# Designing a minibinder against a DUF2493 domain-containing protein

The target is a DUF2493 domain-containing protein from a marine sediment metagenome.

Target sequence: MKVIIAGSRQIMNYQLVSAVISNTLSKYNIQITEIVSGCAGGVDTLGEQWALEHGVKVEPFPALWDDITVPNALIRTNKFGKQYNARAGFQRNEKMAQYGDVLIAVWDGESRGTRDMIKAAKSKNLAVYVYNTSIGG

Starting binder: QNYDKAKLNSLQSEVIDLLEKLAKAIEKDGKDSSMYDQLIDDIKKAKSDEDKLDLMDIFLFNAQDVIAGKDRALFRKASSKFDKAEKIWEASQ

All structures and binding outcomes here are computed predictions about the interface, and none has been tested by experiment.

## Candidate 1

Problem: The starting design is the first baseline. What does E50K, a charge reversal in binder helix 3, do?

Solution: It is predicted to improve binding and joins the baseline. Neither Glu50 nor Lys50 keeps a steady contact with the target. Elsewhere, binder Glu86 and Glu90 gain salt bridges to target Lys119, while binder Asp54 loses its bridge to target Arg87. The benefit may therefore be indirect.

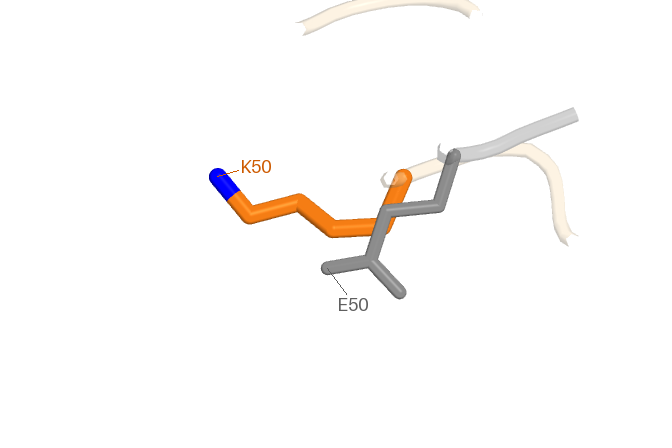
E50K, with the old side chain gray and the new one orange; target residues, blue in close-ups, are too distant to appear here. These views use one predicted model apiece and draw its polar contacts as dashes; a bond that most other predictions lack is treated as absent in the text.

## Candidate 2

Problem: F82E replaces an aromatic ring in binder helix 4 with an acid. How does the design fare?

Solution: The substitution is predicted to be neutral, and the baseline stays. Phe82 rests against target Arg112, whereas Glu82 forms salt bridges with target Arg112 and Arg115. Binder Asp57 and Glu86 also pair with Arg115, but binder Met35 loses target Arg76 and binder Glu90 loses target Lys119. These gains and losses may cancel.

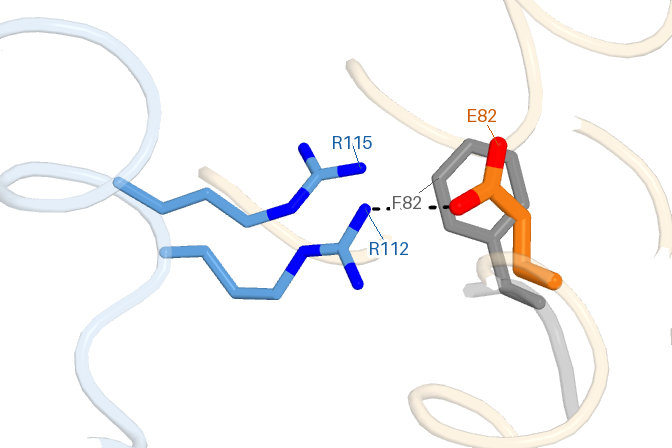
F82E beside target Arg112 and Arg115.

## Candidate 3

Problem: What happens when Q64E turns an amide in binder helix 3 into an acid?

Solution: Predicted binding is about the same, so Gln64 stays. Both side chains lie against target Ser111 and Arg112. Glutamine hydrogen-bonds to the backbone of target Glu110 and Arg112, and glutamate to that of Arg112 and Gly113. Their similar shape probably preserves the fit, although binder Arg76 loses its packing against Glu110 and the salt bridges to target Lys119 disappear.

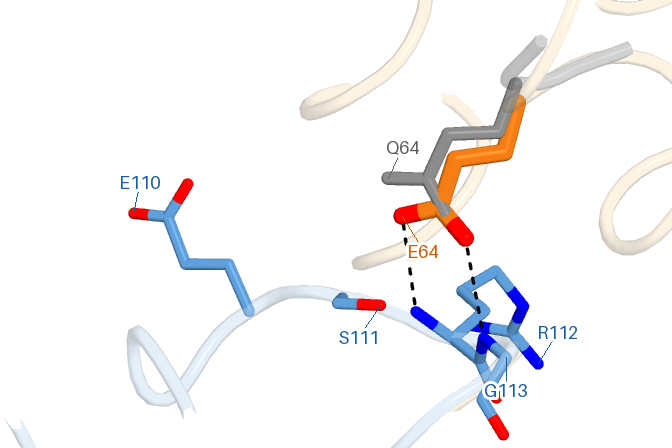
Q64E with target Glu110, Ser111, Arg112 and Gly113.

## Candidate 4

Problem: F75Y adds a hydroxyl to a ring in binder helix 4. What is its effect?

Solution: It is predicted to destabilize the complex and is dropped. Phe75 packs against target Arg112, but Tyr75 only grazes it, and binder Arg76 no longer packs against target Glu110. The hydroxyl may need room or a polar partner that this spot does not offer, displacing the ring.

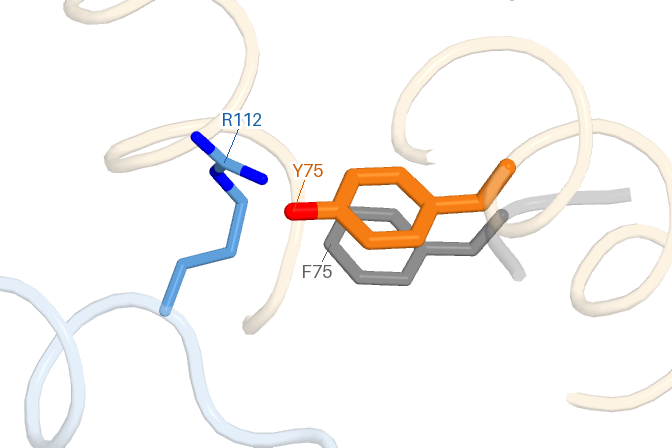
F75Y next to target Arg112.

## Candidate 5

Problem: D57N removes a negative charge from binder helix 3 with little change in size. Does it help or hurt?

Solution: The candidate is predicted to bind better and becomes the baseline. Asp57 packs against target Phe90 and forms a salt bridge with target Arg112, while Asn57 keeps only the packing. The lost bridge does not itself explain a gain. One possibility is that a neutral amide is easier to shield from water beside Phe90 than a carboxylate.

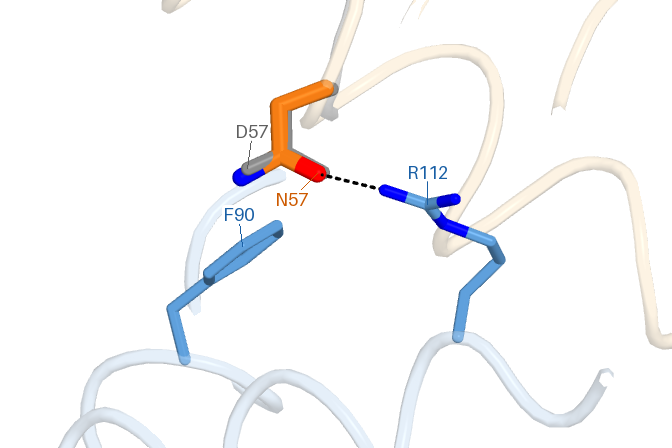
D57N with target Phe90 and Arg112.

## Candidate 6

Problem: How does the complex respond to L60R, which puts a long, positive side chain in binder helix 3?

Solution: The substitution is predicted to be strongly deleterious and is discarded. Leu60 sits against target Arg112. With Arg60, the binder cannot be placed reliably, so its contacts are unknown. A larger, more polar side chain plausibly fits poorly here, and repulsion from Arg112 could add to the cost.

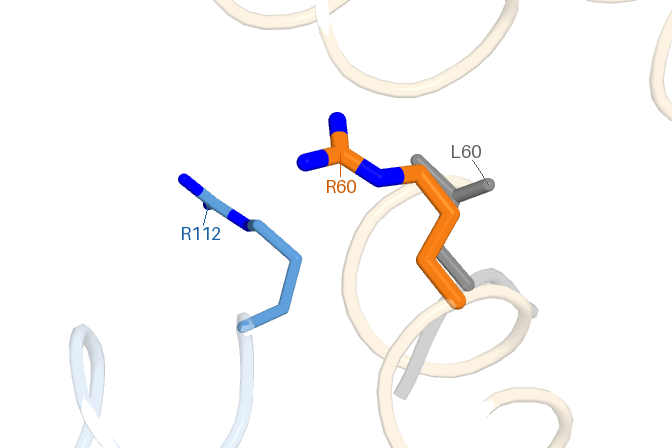
L60R near target Arg112.

## Candidate 7

Problem: R76K exchanges one basic residue for another in binder helix 4. What follows?

Solution: No real change in binding is predicted, and the baseline keeps arginine. Binder Lys76 reproduces both the packing and the salt bridge with target Glu110. This suggests that a positive charge on a long, flexible side chain is sufficient here.

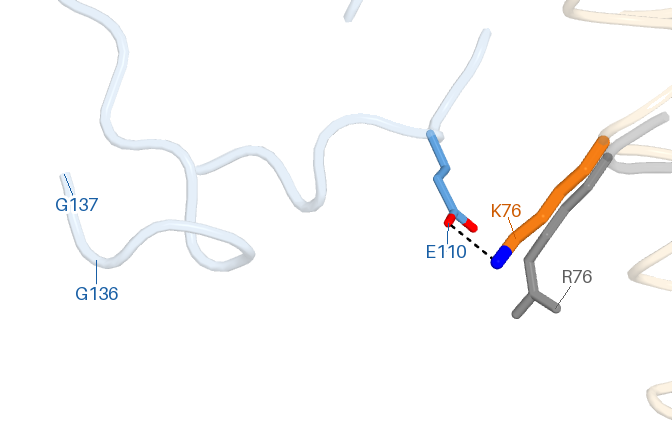
R76K on the binder, with target Glu110, Gly136 and Gly137.

## Candidate 8

Problem: What does L60Y, which introduces an uncharged aromatic side chain in binder helix 3, do?

Solution: This candidate is predicted to bind far worse, so Leu60 remains. Tyr60 still packs against target Arg112, but binder Gln64 loses its hydrogen bond to the target Glu110 backbone, and binder Met35 loses target Arg76. The bulky ring may shift the binder's seating. Together with L60R, this suggests that the site suits a compact, nonpolar side chain.

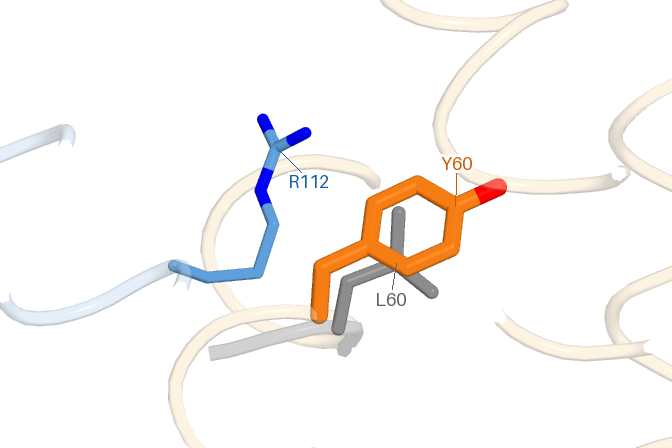
L60Y alongside target Arg112.

## Candidate 9

Problem: Q64R adds a positive charge to binder helix 3, while R76A removes one from helix 4. How does the pair fare?

Solution: It is predicted to destabilize the complex severely, and neither substitution is kept. In the baseline, binder Gln64 hydrogen-bonds to the backbone of the target's Glu110 to Arg112 stretch, and binder Arg76 pairs with Glu110. The candidate yields no trustworthy bound arrangement. Crowding near target Arg112 and removal of the salt bridge are both plausible causes, but their effects cannot be separated.

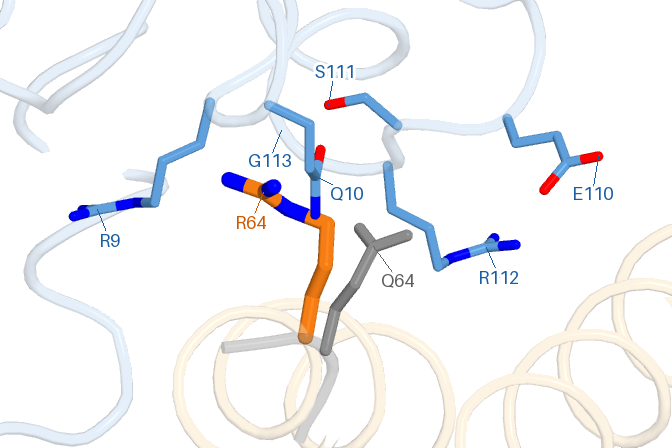
Q64R with target Arg9, Gln10 and Glu110 through Gly113.

## Candidate 10

Problem: What results from combining F61Y in binder helix 3 with R72Q in helix 4?

Solution: The pair is predicted to be neutral and is not adopted. Tyr61 keeps the packing of Phe61 against target Gly89, Phe90, Gly113 and Asp116, and adds a hydrogen bond to target Arg92. Binder Arg72 only brushes target Gln10, and Gln72 has no lasting contact. Binder Arg76 also loses its salt bridge to target Glu110. Tyrosine appears to fit, though opposing effects could be hidden within the pair.

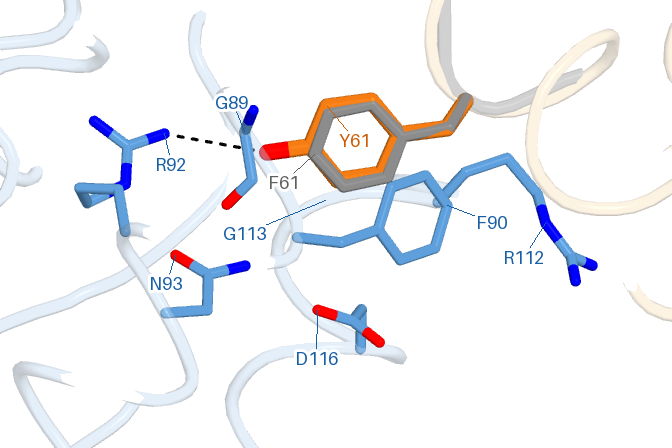
F61Y among target residues including Gly89, Phe90, Arg92, Gly113 and Asp116.

## Candidate 11

Problem: Q64A shortens a side chain in binder helix 3 to a methyl group. What is the result?

Solution: Predicted binding is far worse, and the baseline is unchanged. Alanine loses the packing and backbone hydrogen bonds that Gln64 makes along target Glu110 to Arg112. Binder Asn62 also loses its packing against target Trp65, and binder Ser79 its hydrogen bond to Arg112. Since glutamate is tolerated, position 64 seems to need glutamine-like reach and a polar tip.

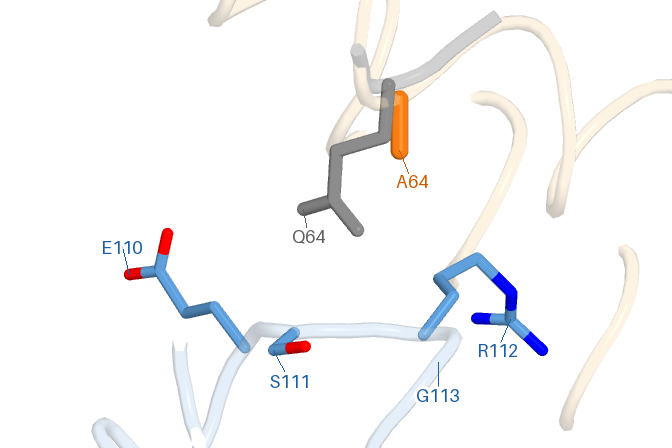
Q64A with target Glu110, Ser111, Arg112 and Gly113.

## Candidate 12

Problem: N62R replaces a short amide in binder helix 3 with a long cation. Which way does the prediction go?

Solution: The substitution is predicted to be highly deleterious and is set aside. Asn62 lies against target Trp65 and hydrogen-bonds to the target Ala86 backbone, whereas Arg62 makes only glancing contact with target Trp65 and Tyr84. Binder Leu55 gains packing against target Leu74, but binder Asp32 and Ser34 lose their bonds to the target Lys79 backbone, and binder Met35 loses target Arg76. Arginine may be too long for the site, disturbing the region around binder helix 2.

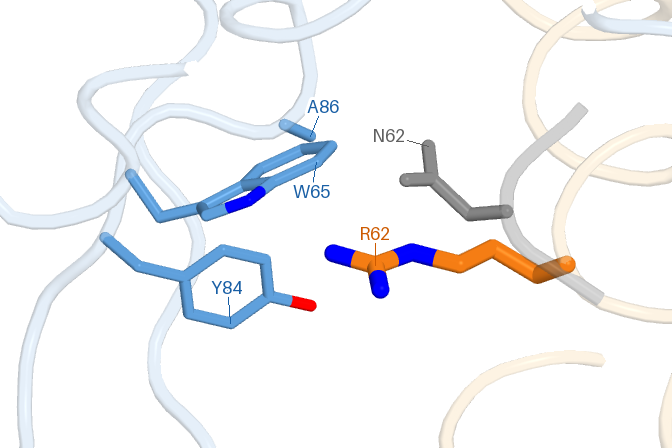
N62R beside target Trp65, Tyr84 and Ala86.

## Candidate 13

Problem: How does Q38E, which introduces an acid in binder helix 2, affect the complex?

Solution: Predicted stability stays about level, so Gln38 is retained. Both residues pack against target Arg76. Glutamate gives up the hydrogen bond to the target Thr77 backbone and forms a salt bridge with that arginine, apparently an even trade.

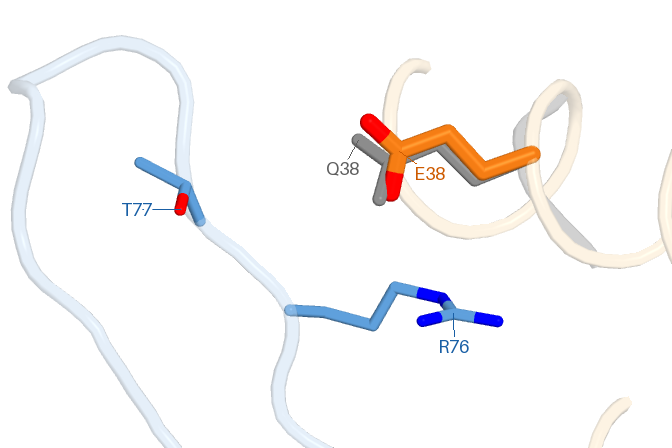
Q38E with target Arg76 and Thr77.

## Candidate 14

Problem: F61W enlarges a ring in binder helix 3, and F75Q replaces a ring in helix 4 with an amide. What do they do together?

Solution: The candidate is predicted to bind much worse and is rejected. Trp61 keeps target Phe90 and Asp116 and picks up Arg112, but loses Gly89 and Gly113. Gln75 leaves target Arg112, instead hydrogen-bonding to target Asp108 and packing against Glu110. Glycines let a ring approach the backbone closely, and tryptophan may be too large for that fit. Losing the Phe75 ring could matter as much, so neither substitution can be blamed alone.

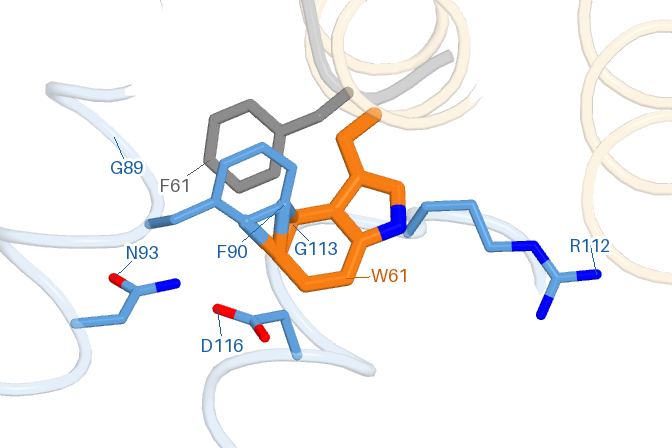
F61W among target Gly89, Phe90, Asn93, Arg112, Gly113 and Asp116.

## Candidate 15

Problem: Y3F removes a hydroxyl in the binder's N-terminal loop, and E27D shortens an acid in helix 1. What is their joint effect?

Solution: The pair is predicted to be beneficial, and both enter the baseline. Neither position touches the target consistently, before or after. The contacts do not explain the gain, and it cannot be assigned to either substitution.

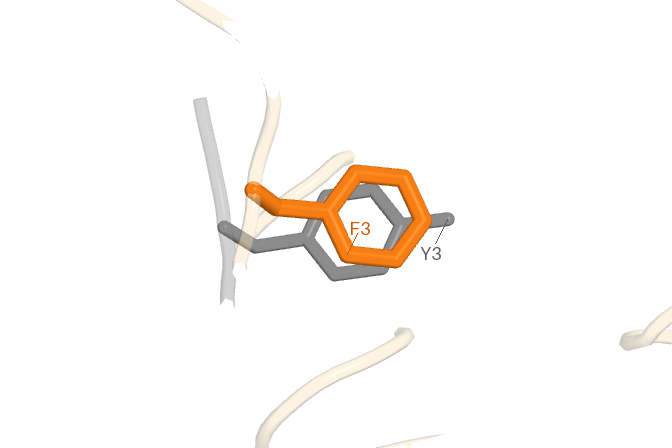
Y3F, with no target residue near enough to be drawn.

## Candidate 16

Problem: What happens when N62W places a large aromatic side chain in binder helix 3?

Solution: It is predicted to destabilize the complex, so Asn62 stays. Trp62 keeps the contact with target Trp65 and the bond to the Ala86 backbone, and adds packing against target Tyr84 and Ala86. Binder Phe61 also reaches Trp65. However, binder Ser34 loses its bonds to the backbone of target Thr77 and Lys79, and binder Met35 loses target Arg76. As with arginine, bulk here seems to unseat helix 2, outweighing the local gains.

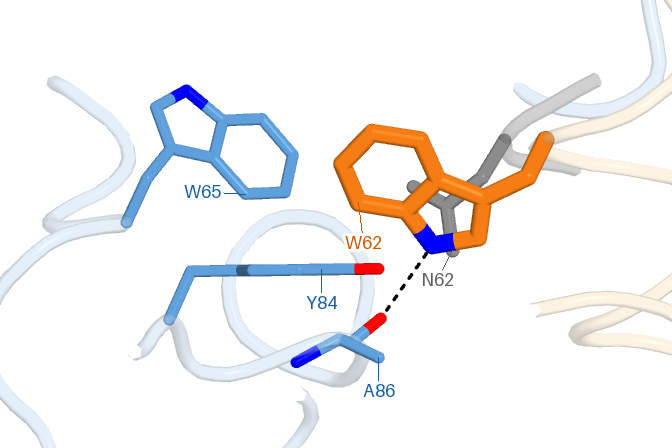
N62W beside target Trp65, Tyr84 and Ala86.

## The resulting design

The best design carries Y3F, E27D, E50K and D57N. It is predicted to bind far better than the starting binder, and its interface is modelled with confidence.

Final binder: QNFDKAKLNSLQSEVIDLLEKLAKAIDKDGKDSSMYDQLIDDIKKAKSDKDKLDLMNIFLFNAQDVIAGKDRALFRKASSKFDKAEKIWEASQ

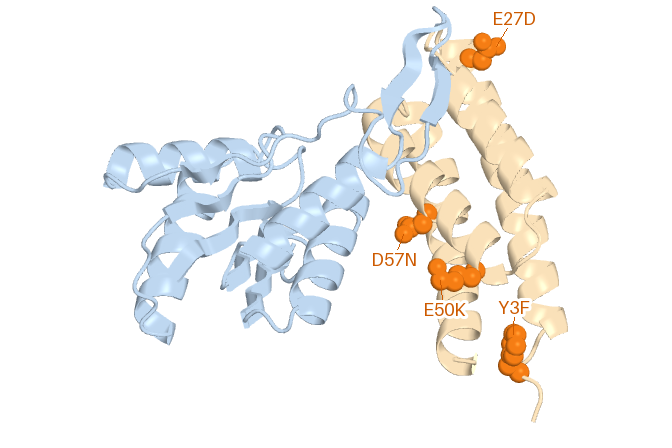
The final complex, with the target pale blue, the binder pale orange and side chains that differ from the start as orange spheres.

## What this target wants from a binder

The predictions favor an interface centred on binder helix 3. They prefer neutral Asn57 beside target Phe90, compact Leu60 against target Arg112, and a phenylalanine-sized ring at 61 over target Gly89 and Gly113. They also favor a short amide at 62 and glutamine or glutamate at 64, each hydrogen-bonding to the target backbone.

In binder helix 4, the predictions favor Phe75 against target Arg112 and accept arginine or lysine at 76 opposite target Glu110. The modelled interface also pairs this helix's acids with target Arg115 and Lys119. Binder Asp32, Ser34, Met35 and Gln38 hold the target's Arg76 to Lys79 segment, and several poorer candidates loosen that hold.

The predictions argue against larger side chains at binder positions 60 and 62, alanine at 64, tyrosine at 75, and the pairs Q64R with R76A and F61W with F75Q. Adding salt bridges at 38 or 82 brings no predicted gain. Overall, they favor preserving side-chain size at the centre of the interface while exploring similarly shaped replacements and positions outside it.